Single-residue variants of a nanobody designed against GrdX

The target is the GrdX protein of Peptoniphilus, or possibly one domain of it. The site combines strands, loops rich in charged residues, and nonpolar side chains from neighbouring helices.

Target sequence: MIALKDRYIVITNNSIFKDREDTIYIEGDFIDVLKSVRDYMHKGYLAISHPLPASIRMILSPVRSVIMVDNYSDQELYNKTLEIVESSIISYTNTMGIRKPDYKNIEDYKIIDKNLLYSSFDELHKEKKLVSQLLKEVEI

Starting nanobody (VHH) sequence: QLQLVESGGGLVQAGGSMRLSCAASGTIIVYHMGWHRQAPGKQRELVAKIVLSIGAYDDSVKGRFTISRDNTKNTVYLQMNSLKVEDTAVYYCAAVDLSSFGPKYWGQGTQVTVSS

Residues are numbered sequentially along each chain, not by an antibody scheme. All structures and effects described here come from computation, not from experiment. Each round compares one swap in the binder with the working design, the best variant up to that point.

Round 1. His32Ala shortens a CDR1 side chain that hydrogen-bonds to the backbone of target Tyr8 and rests against Glu21 and Asp22. The variant ranks lower and is set aside. It cannot be placed reliably on the target, which suggests that the starting interface relies on the histidine's contacts.

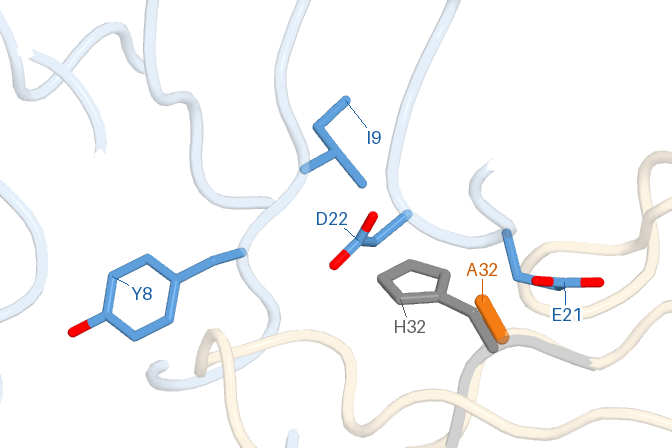
His32Ala laid onto the earlier pose, with the old side chain gray, the new one orange, and target Tyr8, Ile9, Glu21 and Asp22 blue. Each close-up shows one of several predicted models, with close polar atoms joined by dashes; only those that persist from model to model count as bonds in the text.

Round 2. Gly102Tyr adds a ring in CDR3, where the glycine backbone hydrogen-bonds to target Arg20. Predicted binding is weaker, and glycine stays. The binding mode becomes uncertain, perhaps because the loop needs glycine's small size or backbone freedom.

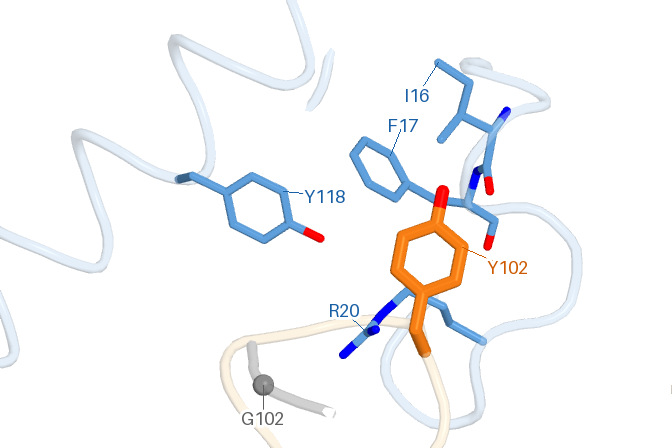
Gly102Tyr laid onto the earlier pose, near target Phe17, Arg20 and Tyr118.

Round 3. Phe101Tyr adds a hydroxyl to a CDR3 ring lodged among target Val10, Phe17, Arg20, Asp22, Thr23, Leu117, Tyr118 and Phe121. The swap comes out behind in the prediction and is dropped. No dependable complex emerges; this largely nonpolar pocket may offer the hydroxyl neither room nor a partner.

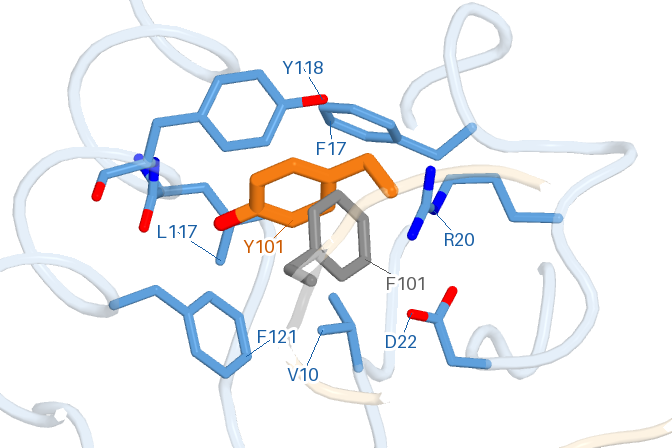
Phe101Tyr laid onto the earlier pose, among target Val10, Phe17, Leu117, Tyr118 and Phe121.

Round 4. Val30Asp puts a negative charge in CDR1, where valine has no consistent contact with the target. The variant ranks higher and becomes the working design. Asp30 lies against target Lys5, and binder Lys49 gains a hydrogen bond to the backbone of target Lys18. An acid plausibly suits the basic loop around Lys5, although no salt bridge appears in this model.

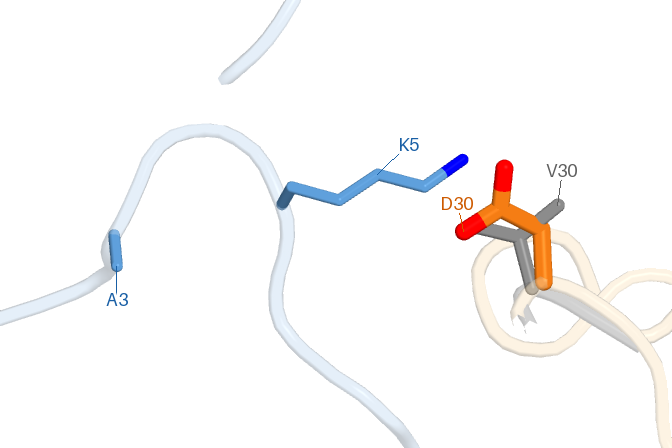
Val30Asp beside target Ala3 and Lys5.

Round 5. Val51Thr exchanges a methyl for a hydroxyl in CDR2, where valine touches target Ile9, Asp22, Thr23 and Ile24. Predicted binding is much stronger, and the swap is carried forward. Thr51 still meets Ile9, Asp22 and Ile24, and now hydrogen-bonds to the backbone of target Glu21 and Thr23. The gain probably comes from satisfying polar backbone groups while preserving valine's branched shape.

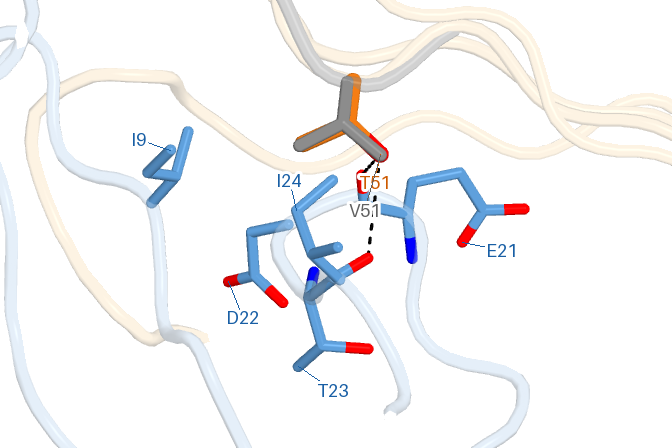
Val51Thr with target Ile9, Glu21, Asp22, Thr23 and Ile24.

Round 6. Ile54Val trims a carbon from a CDR2 side chain that leans on target Ile24 and Tyr40. This variant ranks lower, so isoleucine remains. Valine touches Ile24 but no longer reaches Tyr40, and the lost nonpolar contact is the likely cost.

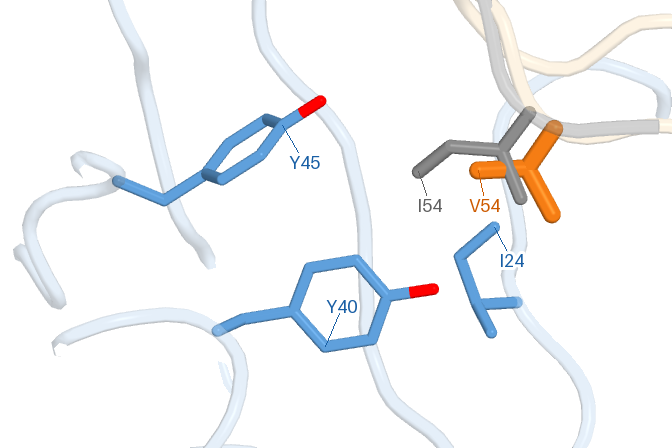
Ile54Val near target Ile24, Tyr40 and Tyr45.

Round 7. His32Asn places an amide where the histidine ring bonds to the target's Tyr8 backbone and contacts Glu21 and Asp22. It falls far behind in the prediction and is not kept. The complex is poorly defined, possibly because asparagine brings polar groups into the interface without reproducing the histidine's bond.

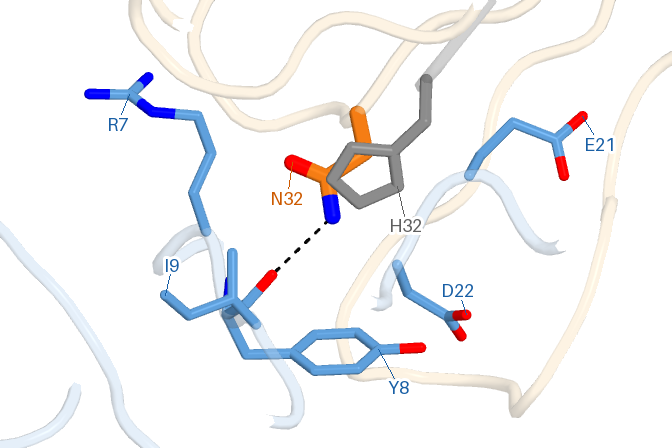
His32Asn with target Arg7, Tyr8, Glu21 and Asp22.

Round 8. Gly102Glu introduces an acid at the glycine whose backbone bonds to target Arg20. The variant ranks much lower and is discarded. Despite the nearby positive charge, it finds no reliable placement. Since an aromatic and an acidic residue both do poorly, crowding or loop strain seems the likeliest cause.

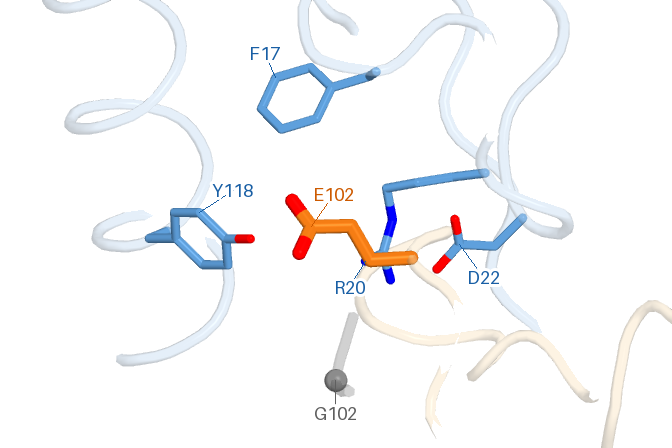
Gly102Glu laid onto the earlier pose, near target Phe17, Arg20, Asp22 and Tyr118.

Round 9. Ile54Phe enlarges the side chain that sits against target Ile24 and Tyr40. Predicted binding is much weaker, leaving the working design unchanged. The modelled arrangement is too doubtful to assign contacts. Taken with the valine result, this suggests a patch that suits isoleucine's reach but accommodates a rigid ring poorly.

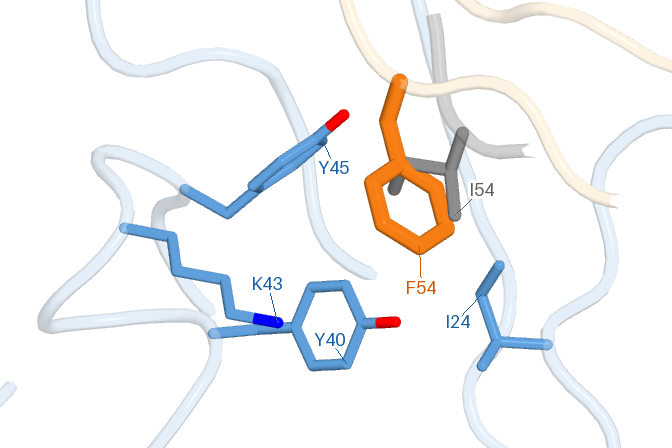
Ile54Phe with target Ile24, Tyr40, Lys43 and Tyr45.

Round 10. Val96Tyr replaces a compact CDR3 residue in contact with target Glu21 and Asp22. The swap ranks far lower and is dropped. The binder has no well-defined position afterwards, and the ring probably crowds the target loop that valine fits against.

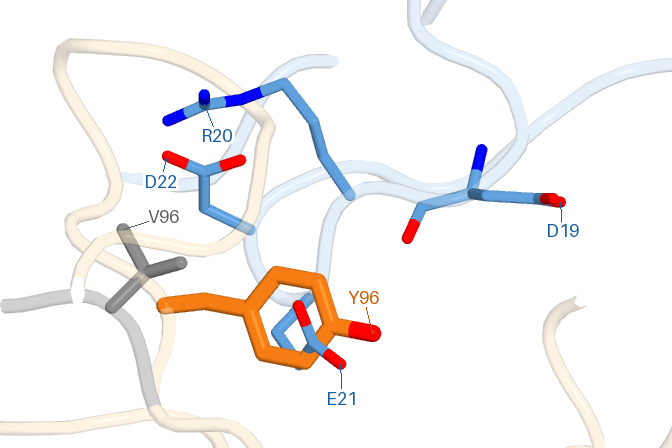
Val96Tyr laid onto the earlier pose, beside target Asp19, Arg20, Glu21 and Asp22.

Round 11. Ala94Tyr adds bulk at the base of CDR3, where alanine only grazes target Glu21. The prediction puts it far behind, and alanine stays. Tyr94 presses against Glu21 and the binder shifts, giving Asp30 a salt bridge to target Arg7 and bringing Leu52 onto target Tyr40. Meanwhile, binder His32 loses its bond to the target's Tyr8 backbone, and binder His36 and Lys49 lose contact with target Asp19 and Glu21, respectively. The displacement appears to cost more than the new contacts return.

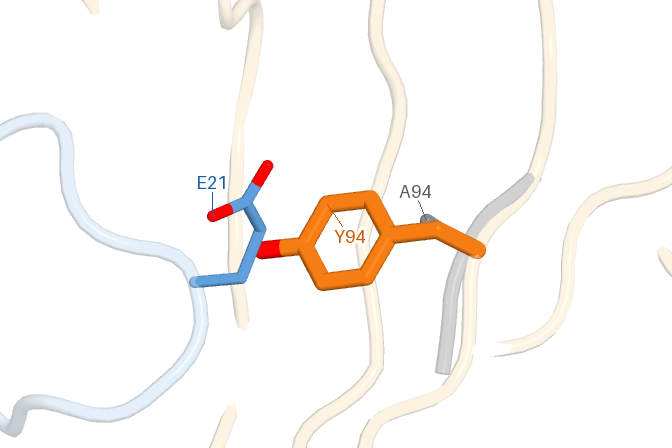
Ala94Tyr beside target Glu21, with the old binder laid onto the new pose.

Round 12. Phe101Tyr is tried again, now alongside Asp30 and Thr51, with phenylalanine still filling the pocket around target Phe17, Leu117, Tyr118 and Phe121. The variant ranks much lower and is set aside. Its placement is again uncertain, so the gains elsewhere do not seem to make the hydroxyl tolerable.

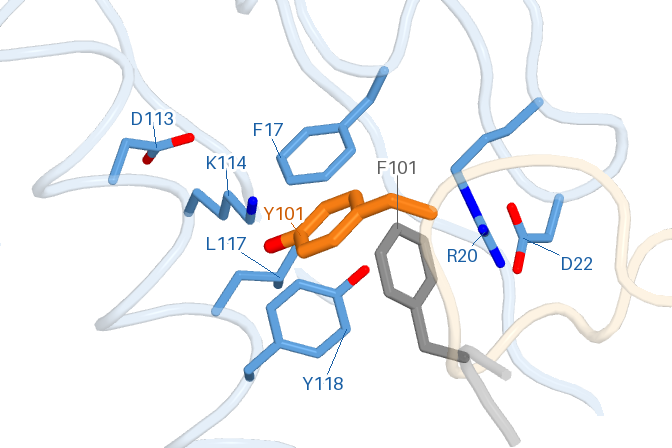
Phe101Tyr laid onto the earlier pose, near target Phe17, Asp113, Lys114, Leu117 and Tyr118.

Round 13. Lys104Asp reverses the charge of a CDR3 residue that forms a salt bridge with target Glu21 and hydrogen-bonds to the backbone of Asp19. Predicted binding weakens, and lysine is retained. Aspartate loses these interactions and sits close to the negative charge of Glu21, where repulsion probably adds to the loss.

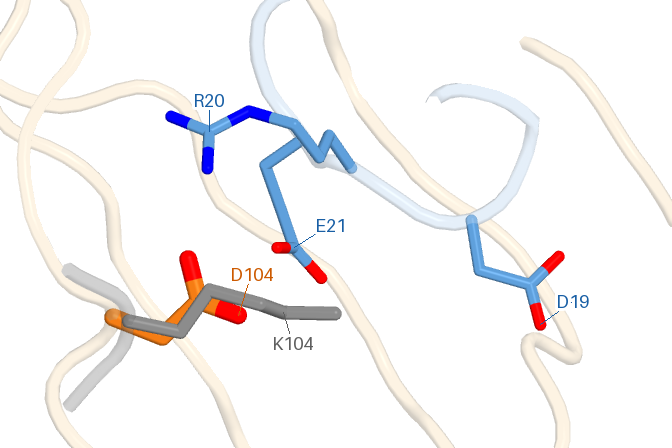
Lys104Asp with target Asp19, Arg20 and Glu21.

Round 14. His32Gly removes the side chain that engages target Tyr8, Glu21 and Asp22. It comes out far behind in the prediction and is not adopted. No trustworthy binding mode results. Glycine may leave a gap at the interface and make CDR1 too flexible.

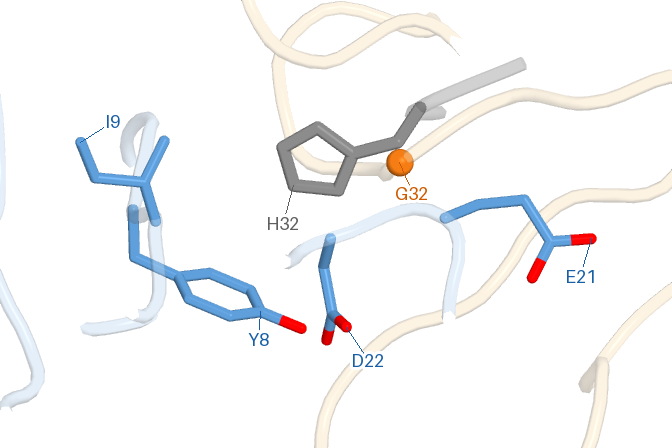
His32Gly near target Tyr8, Ile9, Glu21 and Asp22.

Round 15. His32Ala is tried again, now alongside Asp30 and Thr51, with histidine still bonded to the target's Tyr8 backbone and touching Glu21 and Asp22. The variant ranks higher and becomes the working design. Ala32 keeps contact with Glu21 and Asp22, although the Tyr8 bond is gone, as is the bond from binder Thr51 to the target's Thr23 backbone. Target Arg7 gains a salt bridge with binder Asp30 and a hydrogen bond with the backbone of binder Ile29. A methyl may let CDR1 settle toward Arg7 without glycine's flexibility or asparagine's polarity. The salt bridge could explain the reversal from round 1, but the backgrounds differ by Val30Asp/Val51Thr, so neither swap alone can be credited.

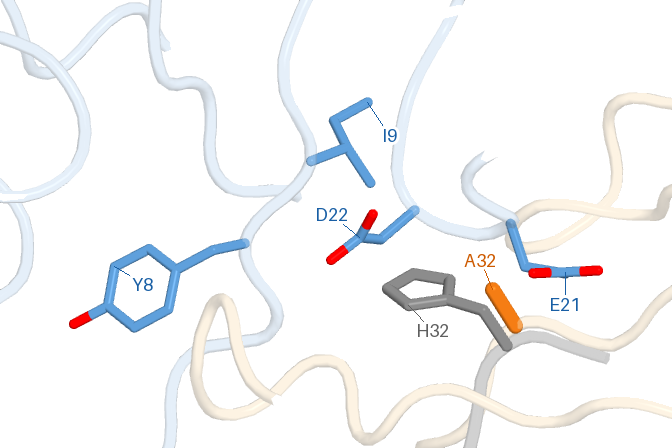
His32Ala with target Tyr8, Ile9, Glu21 and Asp22.

Round 16. Ala56Ile enlarges a CDR2 residue that has no persistent target contact. Predicted binding is weaker, and alanine stays. Ile56 reaches target Ile24, but this added contact does not explain the decline.

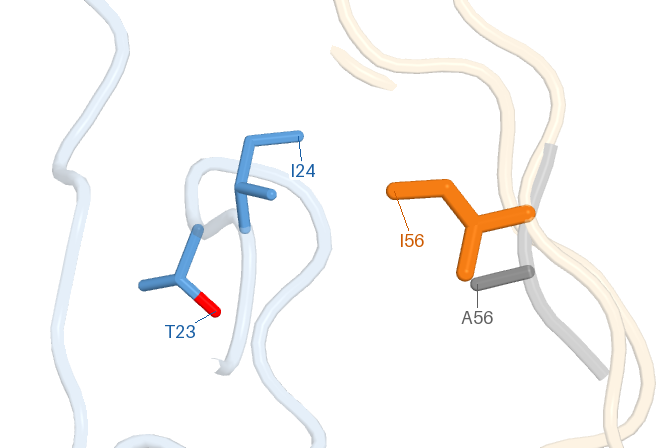
Ala56Ile beside target Thr23 and Ile24.

The best design overall carries Val30Asp/His32Ala/Val51Thr. It ranks far higher than the start, and its interface is predicted with confidence.

Final sequence: QLQLVESGGGLVQAGGSMRLSCAASGTIIDYAMGWHRQAPGKQRELVAKITLSIGAYDDSVKGRFTISRDNTKNTVYLQMNSLKVEDTAVYYCAAVDLSSFGPKYWGQGTQVTVSS

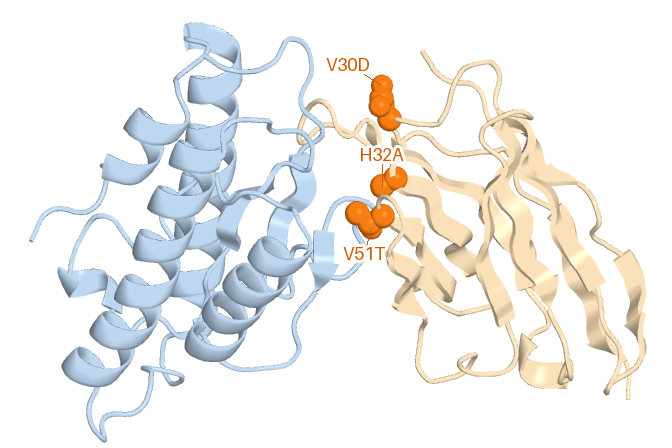
The final complex, with the target pale blue, the binder pale orange, and the side chains of Val30Asp/His32Ala/Val51Thr as orange spheres.

The predictions favor a binder that surrounds the target's Lys18 to Thr23 stretch with polar partners. Binder Lys104 supplies a positive charge for target Glu21, binder His36 hydrogen-bonds to the same residue, and binder Lys49 and Thr51 bond to the target backbone. Threonine is much preferred to valine at position 51. In CDR1, an acid at position 30 suits target Lys5 and Arg7. Alanine is favored at position 32 with Asp30 and Thr51 present, though not in the starting background.

Nonpolar contacts call for a close match in size. Binder Phe101 fills the pocket lined by target Phe17, Leu117, Tyr118 and Phe121, and binder Ile54 spans target Ile24 and Tyr40. Binder Leu52 adds packing, and Leu98 pairs its backbone with that of target Tyr8, although these leucines, like His36 and Lys49, are not varied here. The predictions favor keeping glycine at binder position 102 and compact residues at 94 and 96. They disfavor a hydroxyl on the ring at 101, an acid at 104, valine or phenylalanine at 54, glycine or asparagine at 32, and isoleucine at 56.